The target is riboflavin synthase from Alphaproteobacteria.

Target sequence: MFTGIITNVGYLSSLEQRRGTRLVIETKKKMDCMAISDSISCSGVCLTVIENNKDSFTVDVSTETLSKTTIGSWVKGMRINLESSMTLTSRLGGHLVTGHVDGLAKILEIEREDNSYRLSVEAPEYLSAFVATNGSICLDGVSLTVNSINGRNFCLNLVNYTWNNTTFCDRSVGDNLNMEVDLLARYVTRLAETGTVLMSSLVSPTIKS

Starting minibinder sequence: GREELIRQIREDQKELYALQEQQYNIEIAMDRYQRAGDEANGDAAMDEFIDKAGQANMVRMRMIDYIKQLQ

A model of the two together, with the target as the first chain:
């Protein structure tokens, strides 16, 4: 279980193809939860540590995970957003981000603004119903707020801190992102499908009375 | 009743949006502290950001529980 708050950006130091793929990931800072059997979010993908060293850890990735995520396109030297799983002693309660990728989103446009970067992103058709204006979304393991939606396309603003302290500064138009929809959006959508109308969307804080 | 659950969900949505606005403002501050090299205030802002994220998640989980009760 994760928060979508990235505190470490690591590097893919080796990749070995087997029945799946074995990755060795170097961390820039020591991570608190790198013990064997711990879960780590790797650009939004929950992976289990099978080996560790002082500044690195090793994971095995199934062929299914390779096919559903961006991992199949990762190359040596690529930066990876890292988040340790929450422990029983973690301050955060409840379930935030699972690290189970729902699909791949594609970057359509990146525009530099004064205090942020505006991204236009295309969701897969089967996920578009779960993207809501002012709702949350997880992209490459980063929790972000959706500013607007038009069909499958949605826009978000990444504050400079997030841009500079995650792998988003490495992205280009046409790149795929690991996408996980907000669990709340799934429940709201299911409720609307049964004829119960709560609200038209998760509404922006700027709609104050 | 069903109407009371819907009212509680709407109140929770307002709380969630307020927490999201606070997270955004803290993120802006984190950028300023980082650019200024102010590690102490940057670390404190990060702790506050994580705390607000945890509060927002508790609200999300409560909303989900209420929605399940409407089934």
């Amino acid at each position: 279980m994760f928060t979508g708050i990235i505190t470490n950006v690591g590097y893919l130091s080796s990749l070995e193809q087997r029945r799946g793929t074995r990755l060795v990931i170097e961390t820039k800072k020591k991570m608190d939860c790198m013990a064997i059997s711990d879960s780590i979010s790797c650009s939004g993908v929950c992976l289990t540590v099978i080996e560790n060293n002082k500044d690195s850890f090793t994971v095995d990735v199934s062929t299914e995970t390779l096919s559903k995520t961006t991992i199949g396109s990762w190359v040596k030297g690529m930066r990876i957003n890292l988040e340790s799983s929450m422990t029983l002693t973690s301050r955060l309660g409840g379930h935030l981000v699972t690290g189970h990728v729902d699909g791949l989103a594609k970057i359509l446009e990146i525009e530099r603004e004064d205090n942020s970067y505006r991204l236009s992103v295309e969701a897969p058709e089967y996920l578009s119903a779960f993207v809501a204006t002012n709702g949350s979304i997880c992209l490459d393991g980063v929790s972000l707020t959706v500013n607007s939606i038009n069909g499958r396309n949605f826009c978000l603003n990444l504050v400079n801190y997030t841009w500079n302290n995650t792998t988003f500064c490495d992205r280009s138009v046409g790149d795929n992102l690991n996408m996980e929809v907000d669990l709340l959006a799934r429940y709201v959508t299911r409720l609307a499908e049964t004829g119960t109308v709560l609200m038209s969307s998760l509404v922006s804080p700027t709609i104050k009375s | 009743g069903r109407e009371e659950l819907i009212r509680q969900i709407r109140e929770d949505q307002k709380e969630l949006y307020a927490l999201q606005e606070q997270q955004y403002n803290i993120e802006i501050a984190m950028d300023r502290y980082q650019r200024a090299g102010d590690e102490a205030n940057g670390d404190a802002a990060m702790d506050e950001f994580i705390d607000k994220a945890g509060q927002a998640n508790m609200v999300r989980m409560r909303m989900i529980d209420y929605i399940k009760q409407l089934q």

All structures and changes in binding here are computed rather than measured.

I'm tempted to drop the binder mutant D31->H/Q34->Y from the panel. Would that mean missing a better binder?

Prediction: No, drop it; modelled binding falls far below the starting design, which remains the reference, or best design so far. On binder helix 1, D31 and Q34 rest against target Y161, and Q34 hydrogen-bonds to target N165. The mutant cannot be placed reliably, so its contacts are unknown, and neither mutation can be blamed alone.

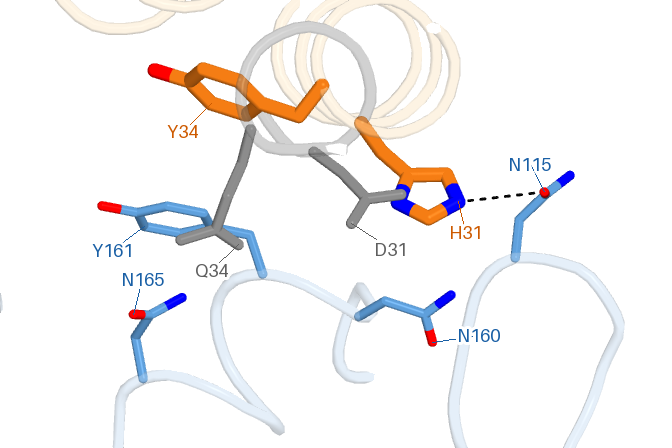
D31->H/Q34->Y near target Y161 and N165, with old side chains gray, new ones orange and target residues blue. Dashes in these pictures mark polar contacts in a single prediction; a bond that most other predictions lack is treated as absent in the text.

Say we engineer I67->L/K68->H into the binder. Gain, loss, or no real change in binding?

Prediction: A large loss. On helix 2, L67 keeps isoleucine's contacts with target Y187, V188 and L191, but H68 only grazes Y187, where lysine packs. That thinner contact may outweigh new ones elsewhere, though the mutations are not tested separately.

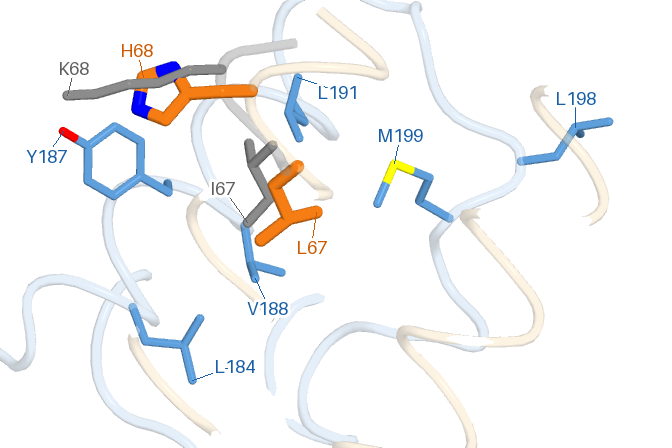
I67->L/K68->H near target Y187, V188 and L191.

How does the D31->A mutant stack up against the reference on binding?

Prediction: Far behind it. Alanine removes the carboxylate from a residue lying against target Y161, and no dependable binding pose emerges. This single mutation suggests that aspartate's shape or polarity helps seat the binder.

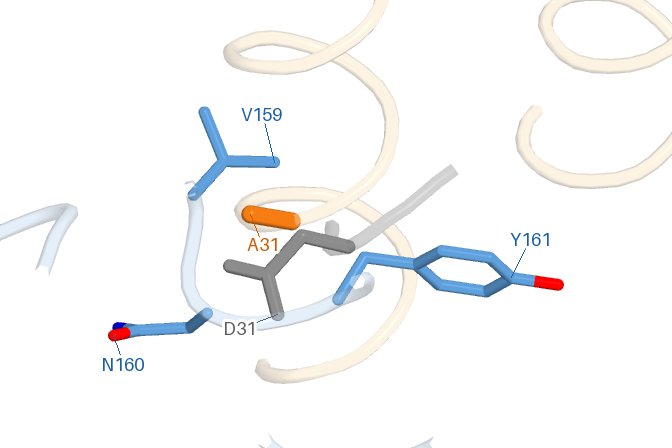
D31->A near target V159, N160 and Y161.

Would dropping D31->V/K68->W from the panel mean missing a better binder?

Prediction: No, expected binding declines steeply. Binder D31 and K68 meet target Y161 and Y187, respectively; with hydrophobic replacements, the binder's placement is uncertain. Losing D31 could be enough, given the alanine result, so tryptophan's effect is unresolved.

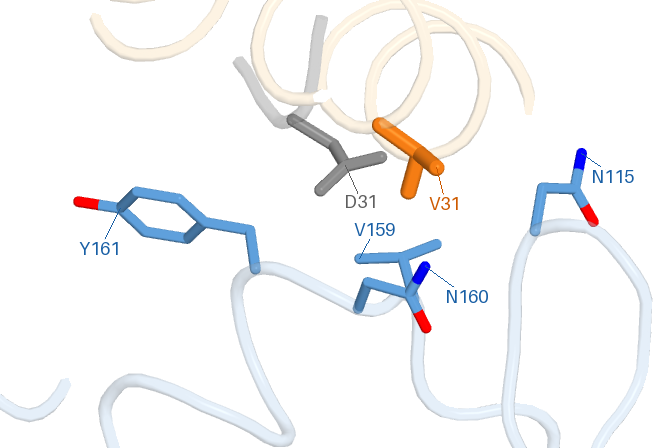
D31->V near target N160 and Y161.

Say we build M58->R into the binder. Gain, loss, or no real change?

Prediction: A gain in modelled binding, and M58->R joins the reference. Neither side chain at this helix 2 position holds a consistent target contact in this comparison, so the contacts do not explain the gain. Arginine may suit a solvent-facing position better than methionine.

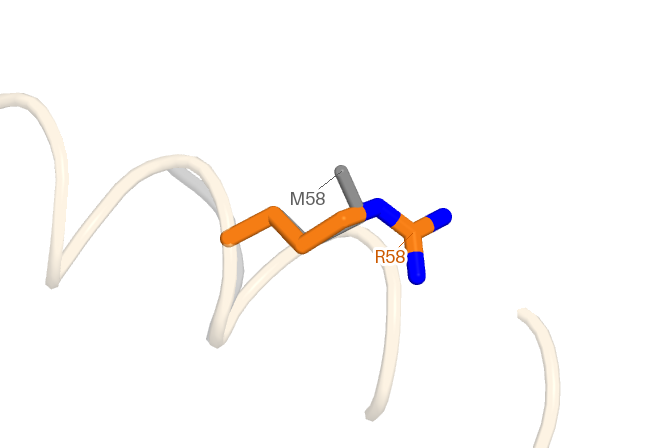
M58->R, with no target residue near enough to be drawn.

How does Q13->F compare with the reference on binding?

Prediction: Far behind it. Q13 on helix 1 lies against target M199, whereas phenylalanine meets target L202 and V203. Binder I9 also moves from target L198 to L202, and binder D47 and I50 gain contacts with target R91. The ring finds hydrophobic partners, but its bulk may disturb the surrounding fit.

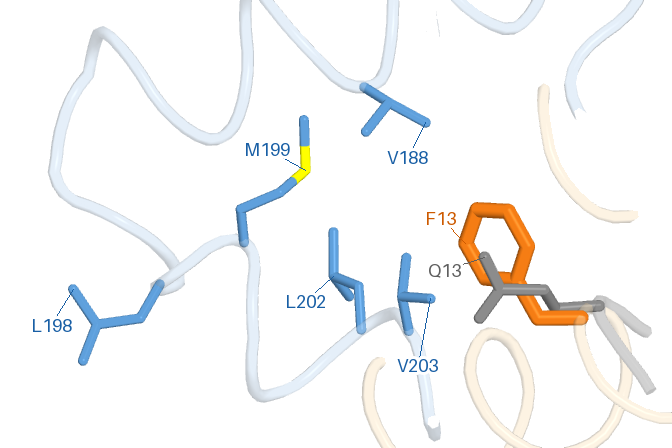
Q13->F near target M199, L202 and V203.

I'm tempted to leave out E27->L/M30->L. Would I miss a better binder?

Prediction: Yes, keep it; it is expected to bind better, and both mutations join M58->R in the reference. On helix 1, L27 retains glutamate's contact with target V159 but gives up its hydrogen bond to target T162. L30, like methionine, sits against target Y161. Leucine plausibly suits these nonpolar surfaces, even though contacts with target N160, L198 and M199 lapse elsewhere. Neither mutation can take sole credit.

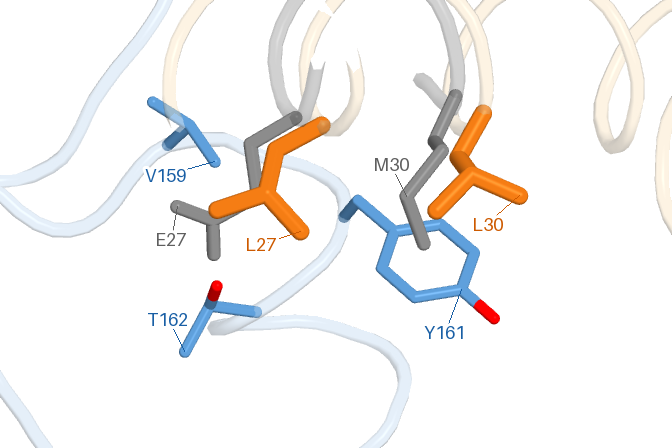
E27->L/M30->L near target V159, Y161 and T162.

Suppose we introduce M63->I. Does binding rise, fall or hold steady?

Prediction: It falls. Both residues contact target L184 from helix 2, while binder Y17 loses touch with target N134. Isoleucine branches near the backbone and may adapt to L184 less readily than flexible methionine.

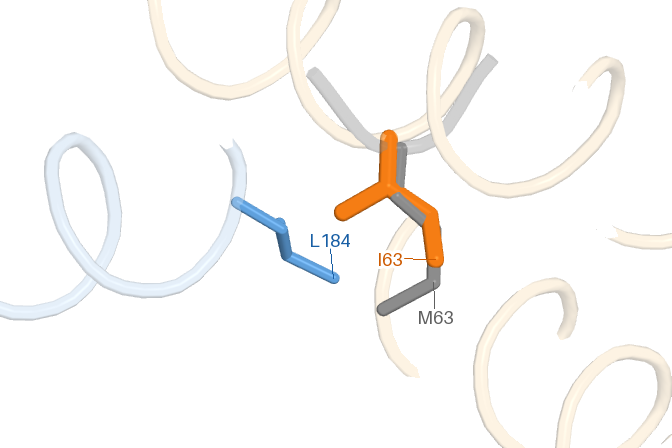
M63->I beside target L184.

Where does G54->E/D65->E stand against the reference on binding?

Prediction: Far behind it. G54 on helix 2 just brushes target G93, whereas glutamate forms a salt bridge with target R91. Position 65 has no lasting target contact either way. Despite some new contacts elsewhere, binder I28 loses target V159, and binder R60 and M61 lose target L96. Making room for a side chain at 54 may cost more than the salt bridge returns.

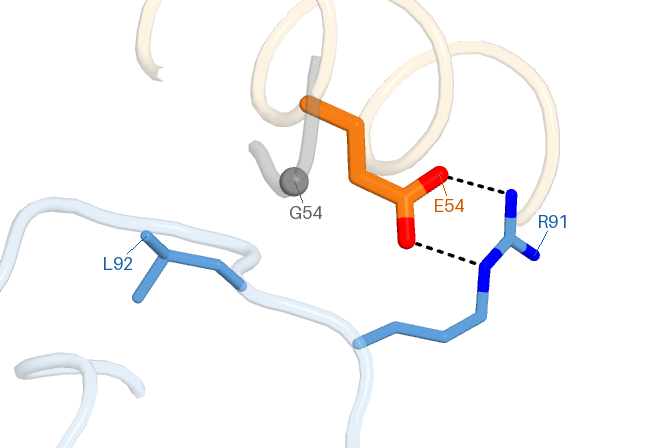
G54->E near target R91 and L92.

If I strike F49->P/R60->Y from the panel, do I miss a better binder?

Prediction: No, computed binding drops sharply. F49 rests on target I5, while proline only skims target R91 and may distort helix 2. Tyrosine at 60 contacts target L96 and L184, but replaces arginine's salt bridge to target D182 with a hydrogen bond and loses the bond to target S136. The whole binder shifts, and either mutation could be responsible.

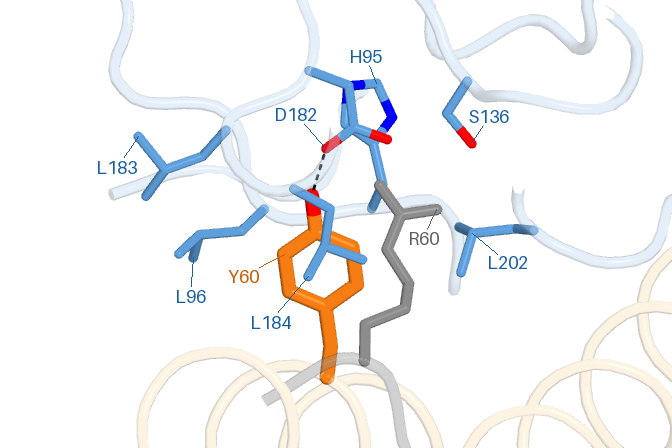
R60->Y near target L96, S136, D182 and L184.

Say we engineer R10->K/Q13->Y into the binder. Gain, loss, or no real change in binding?

Prediction: A large loss. On helix 1, R10 hardly reaches target S201, while lysine settles against target L202. In the current reference, Q13 contacts L202 and hydrogen-bonds to its backbone; tyrosine trades both for contact with target V203. As with phenylalanine, a ring may fit poorly at 13, though lysine's share is unknown.

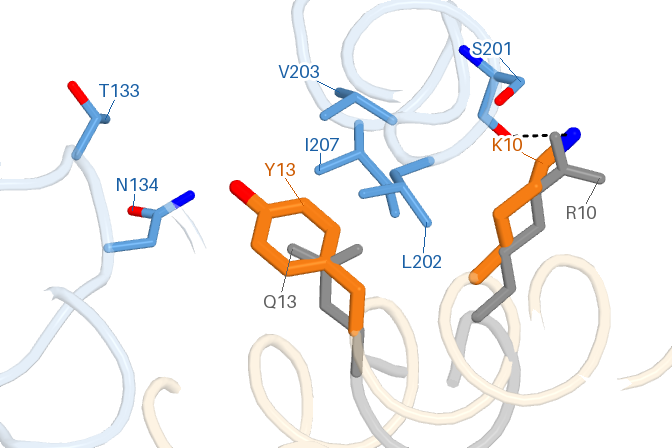
R10->K/Q13->Y near target S201, L202 and V203.

How does G54->E alone measure up to the reference on binding?

Prediction: Far behind it. Glutamate again exchanges glycine's faint contact with target G93 for a salt bridge to target R91, while binder I28, F49 and R60 lose target V159, I5 and L96, respectively. This mutation is sufficient for a large loss, perhaps because glycine lets helix 2 lie closer to the target's loop.

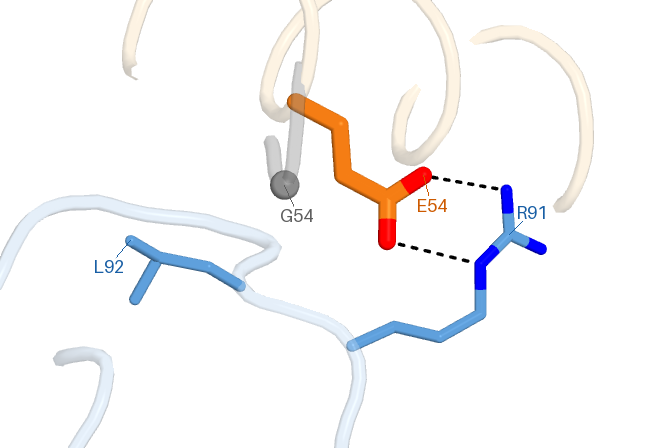
G54->E beside target R91 and L92.

I'm inclined to drop L27->I. Would that mean passing over a better binder?

Prediction: No, modelled binding is far weaker. Isoleucine keeps leucine's contact with target V159 and adds target Y161. Elsewhere, binder R60 gains target L184, but binder Y17 and M61 lose target N134 and L96, respectively. Since the two side chains are similarly hydrophobic, shape is the likelier cause.

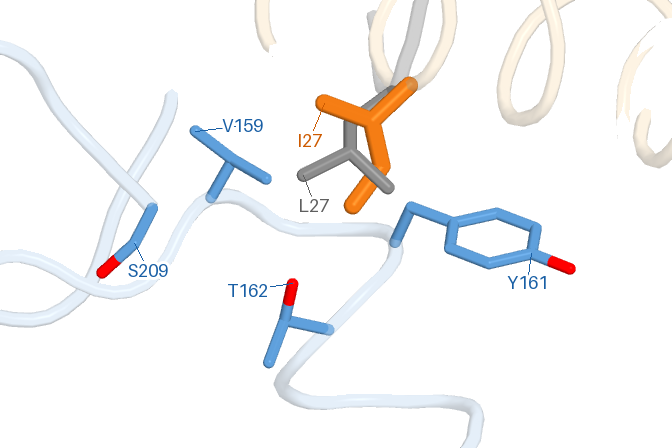
L27->I near target V159, Y161 and T162.

Suppose we make Q20->R/G54->E. Is binding stronger, weaker or much the same?

Prediction: Much weaker. Q20 on helix 1 lightly touches target N134, S136 and T145; arginine hydrogen-bonds to S136, and E54 again pairs with target R91. The binder shifts, however, gaining some contacts but losing others with target L96, V159 and T196. G54->E could account for the decline, and arginine does not rescue it.

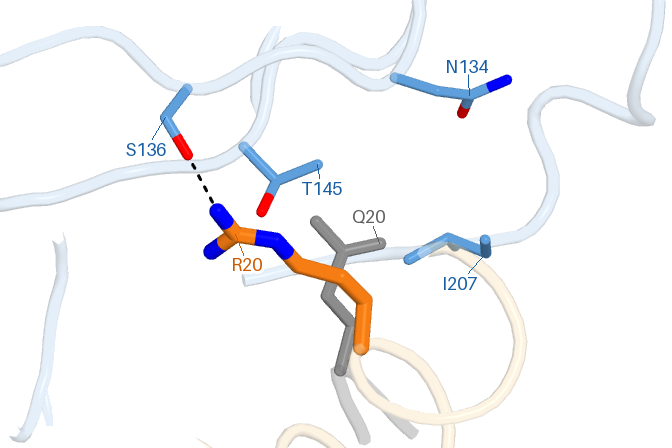
Q20->R near target N134, S136 and T145.

How does I28->V/M61->L stack up against the reference on binding?

Prediction: Behind it. I28 on helix 1 reaches target V159, but the shorter valine holds no consistent contact. On helix 2, L61 keeps methionine's contact with target L96 and adds target G94. The lost reach at 28 is the likelier cause, though neither mutation is tested alone.

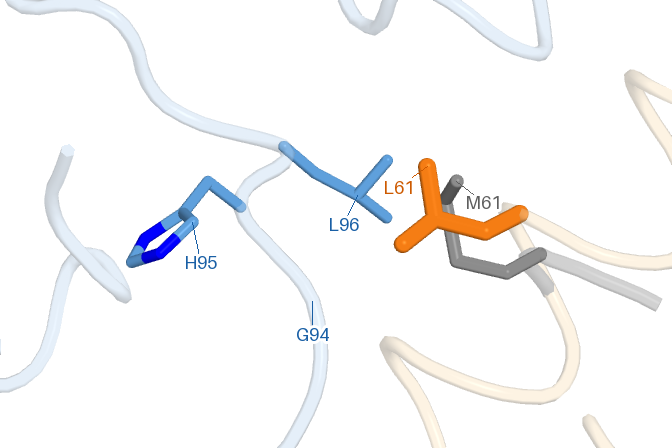
M61->L near target G94, H95 and L96.

The best design overall carries E27->L/M30->L/M58->R. It is predicted to bind far better than the starting design, with a confidently modelled interface.

Final sequence: GREELIRQIREDQKELYALQEQQYNILIALDRYQRAGDEANGDAAMDEFIDKAGQANRVRMRMIDYIKQLQ

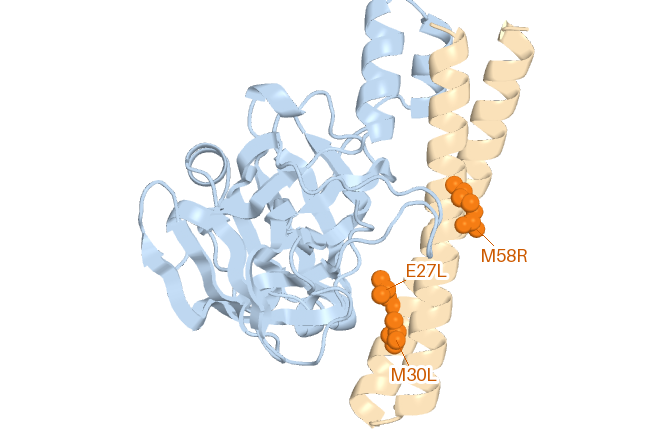
The final complex, with the target pale blue, the binder pale orange and the side chains of E27->L/M30->L/M58->R as orange spheres.

Against target V159 and Y161, the predictions favor nonpolar side chains of suitable length and shape: leucines at binder positions 27 and 30, alongside Y24 and I28. They also favor keeping aspartate at 31 and glutamines at 13 and 34, which hydrogen-bond to the target's L202 backbone and N165, respectively.

On helix 2, the favored design keeps glycine at 54, methionine at 63 against target L184, and arginine at 60 to engage target S136 and D182. Arginine is also preferred at 58, where the final model shows a hydrogen bond to the backbone of target L92, although that bond is not evident when the mutation is introduced. Binder F49 and I50 cover target I5, while binder I64, I67, K68 and L70 line the target helix bearing Y187 and L191.

The predictions argue against replacing D31 and against aromatic rings at 13, isoleucine at 27 or 63, and glutamate at 54. They favor preserving the fit of both helices over adding a contact at the expense of existing ones.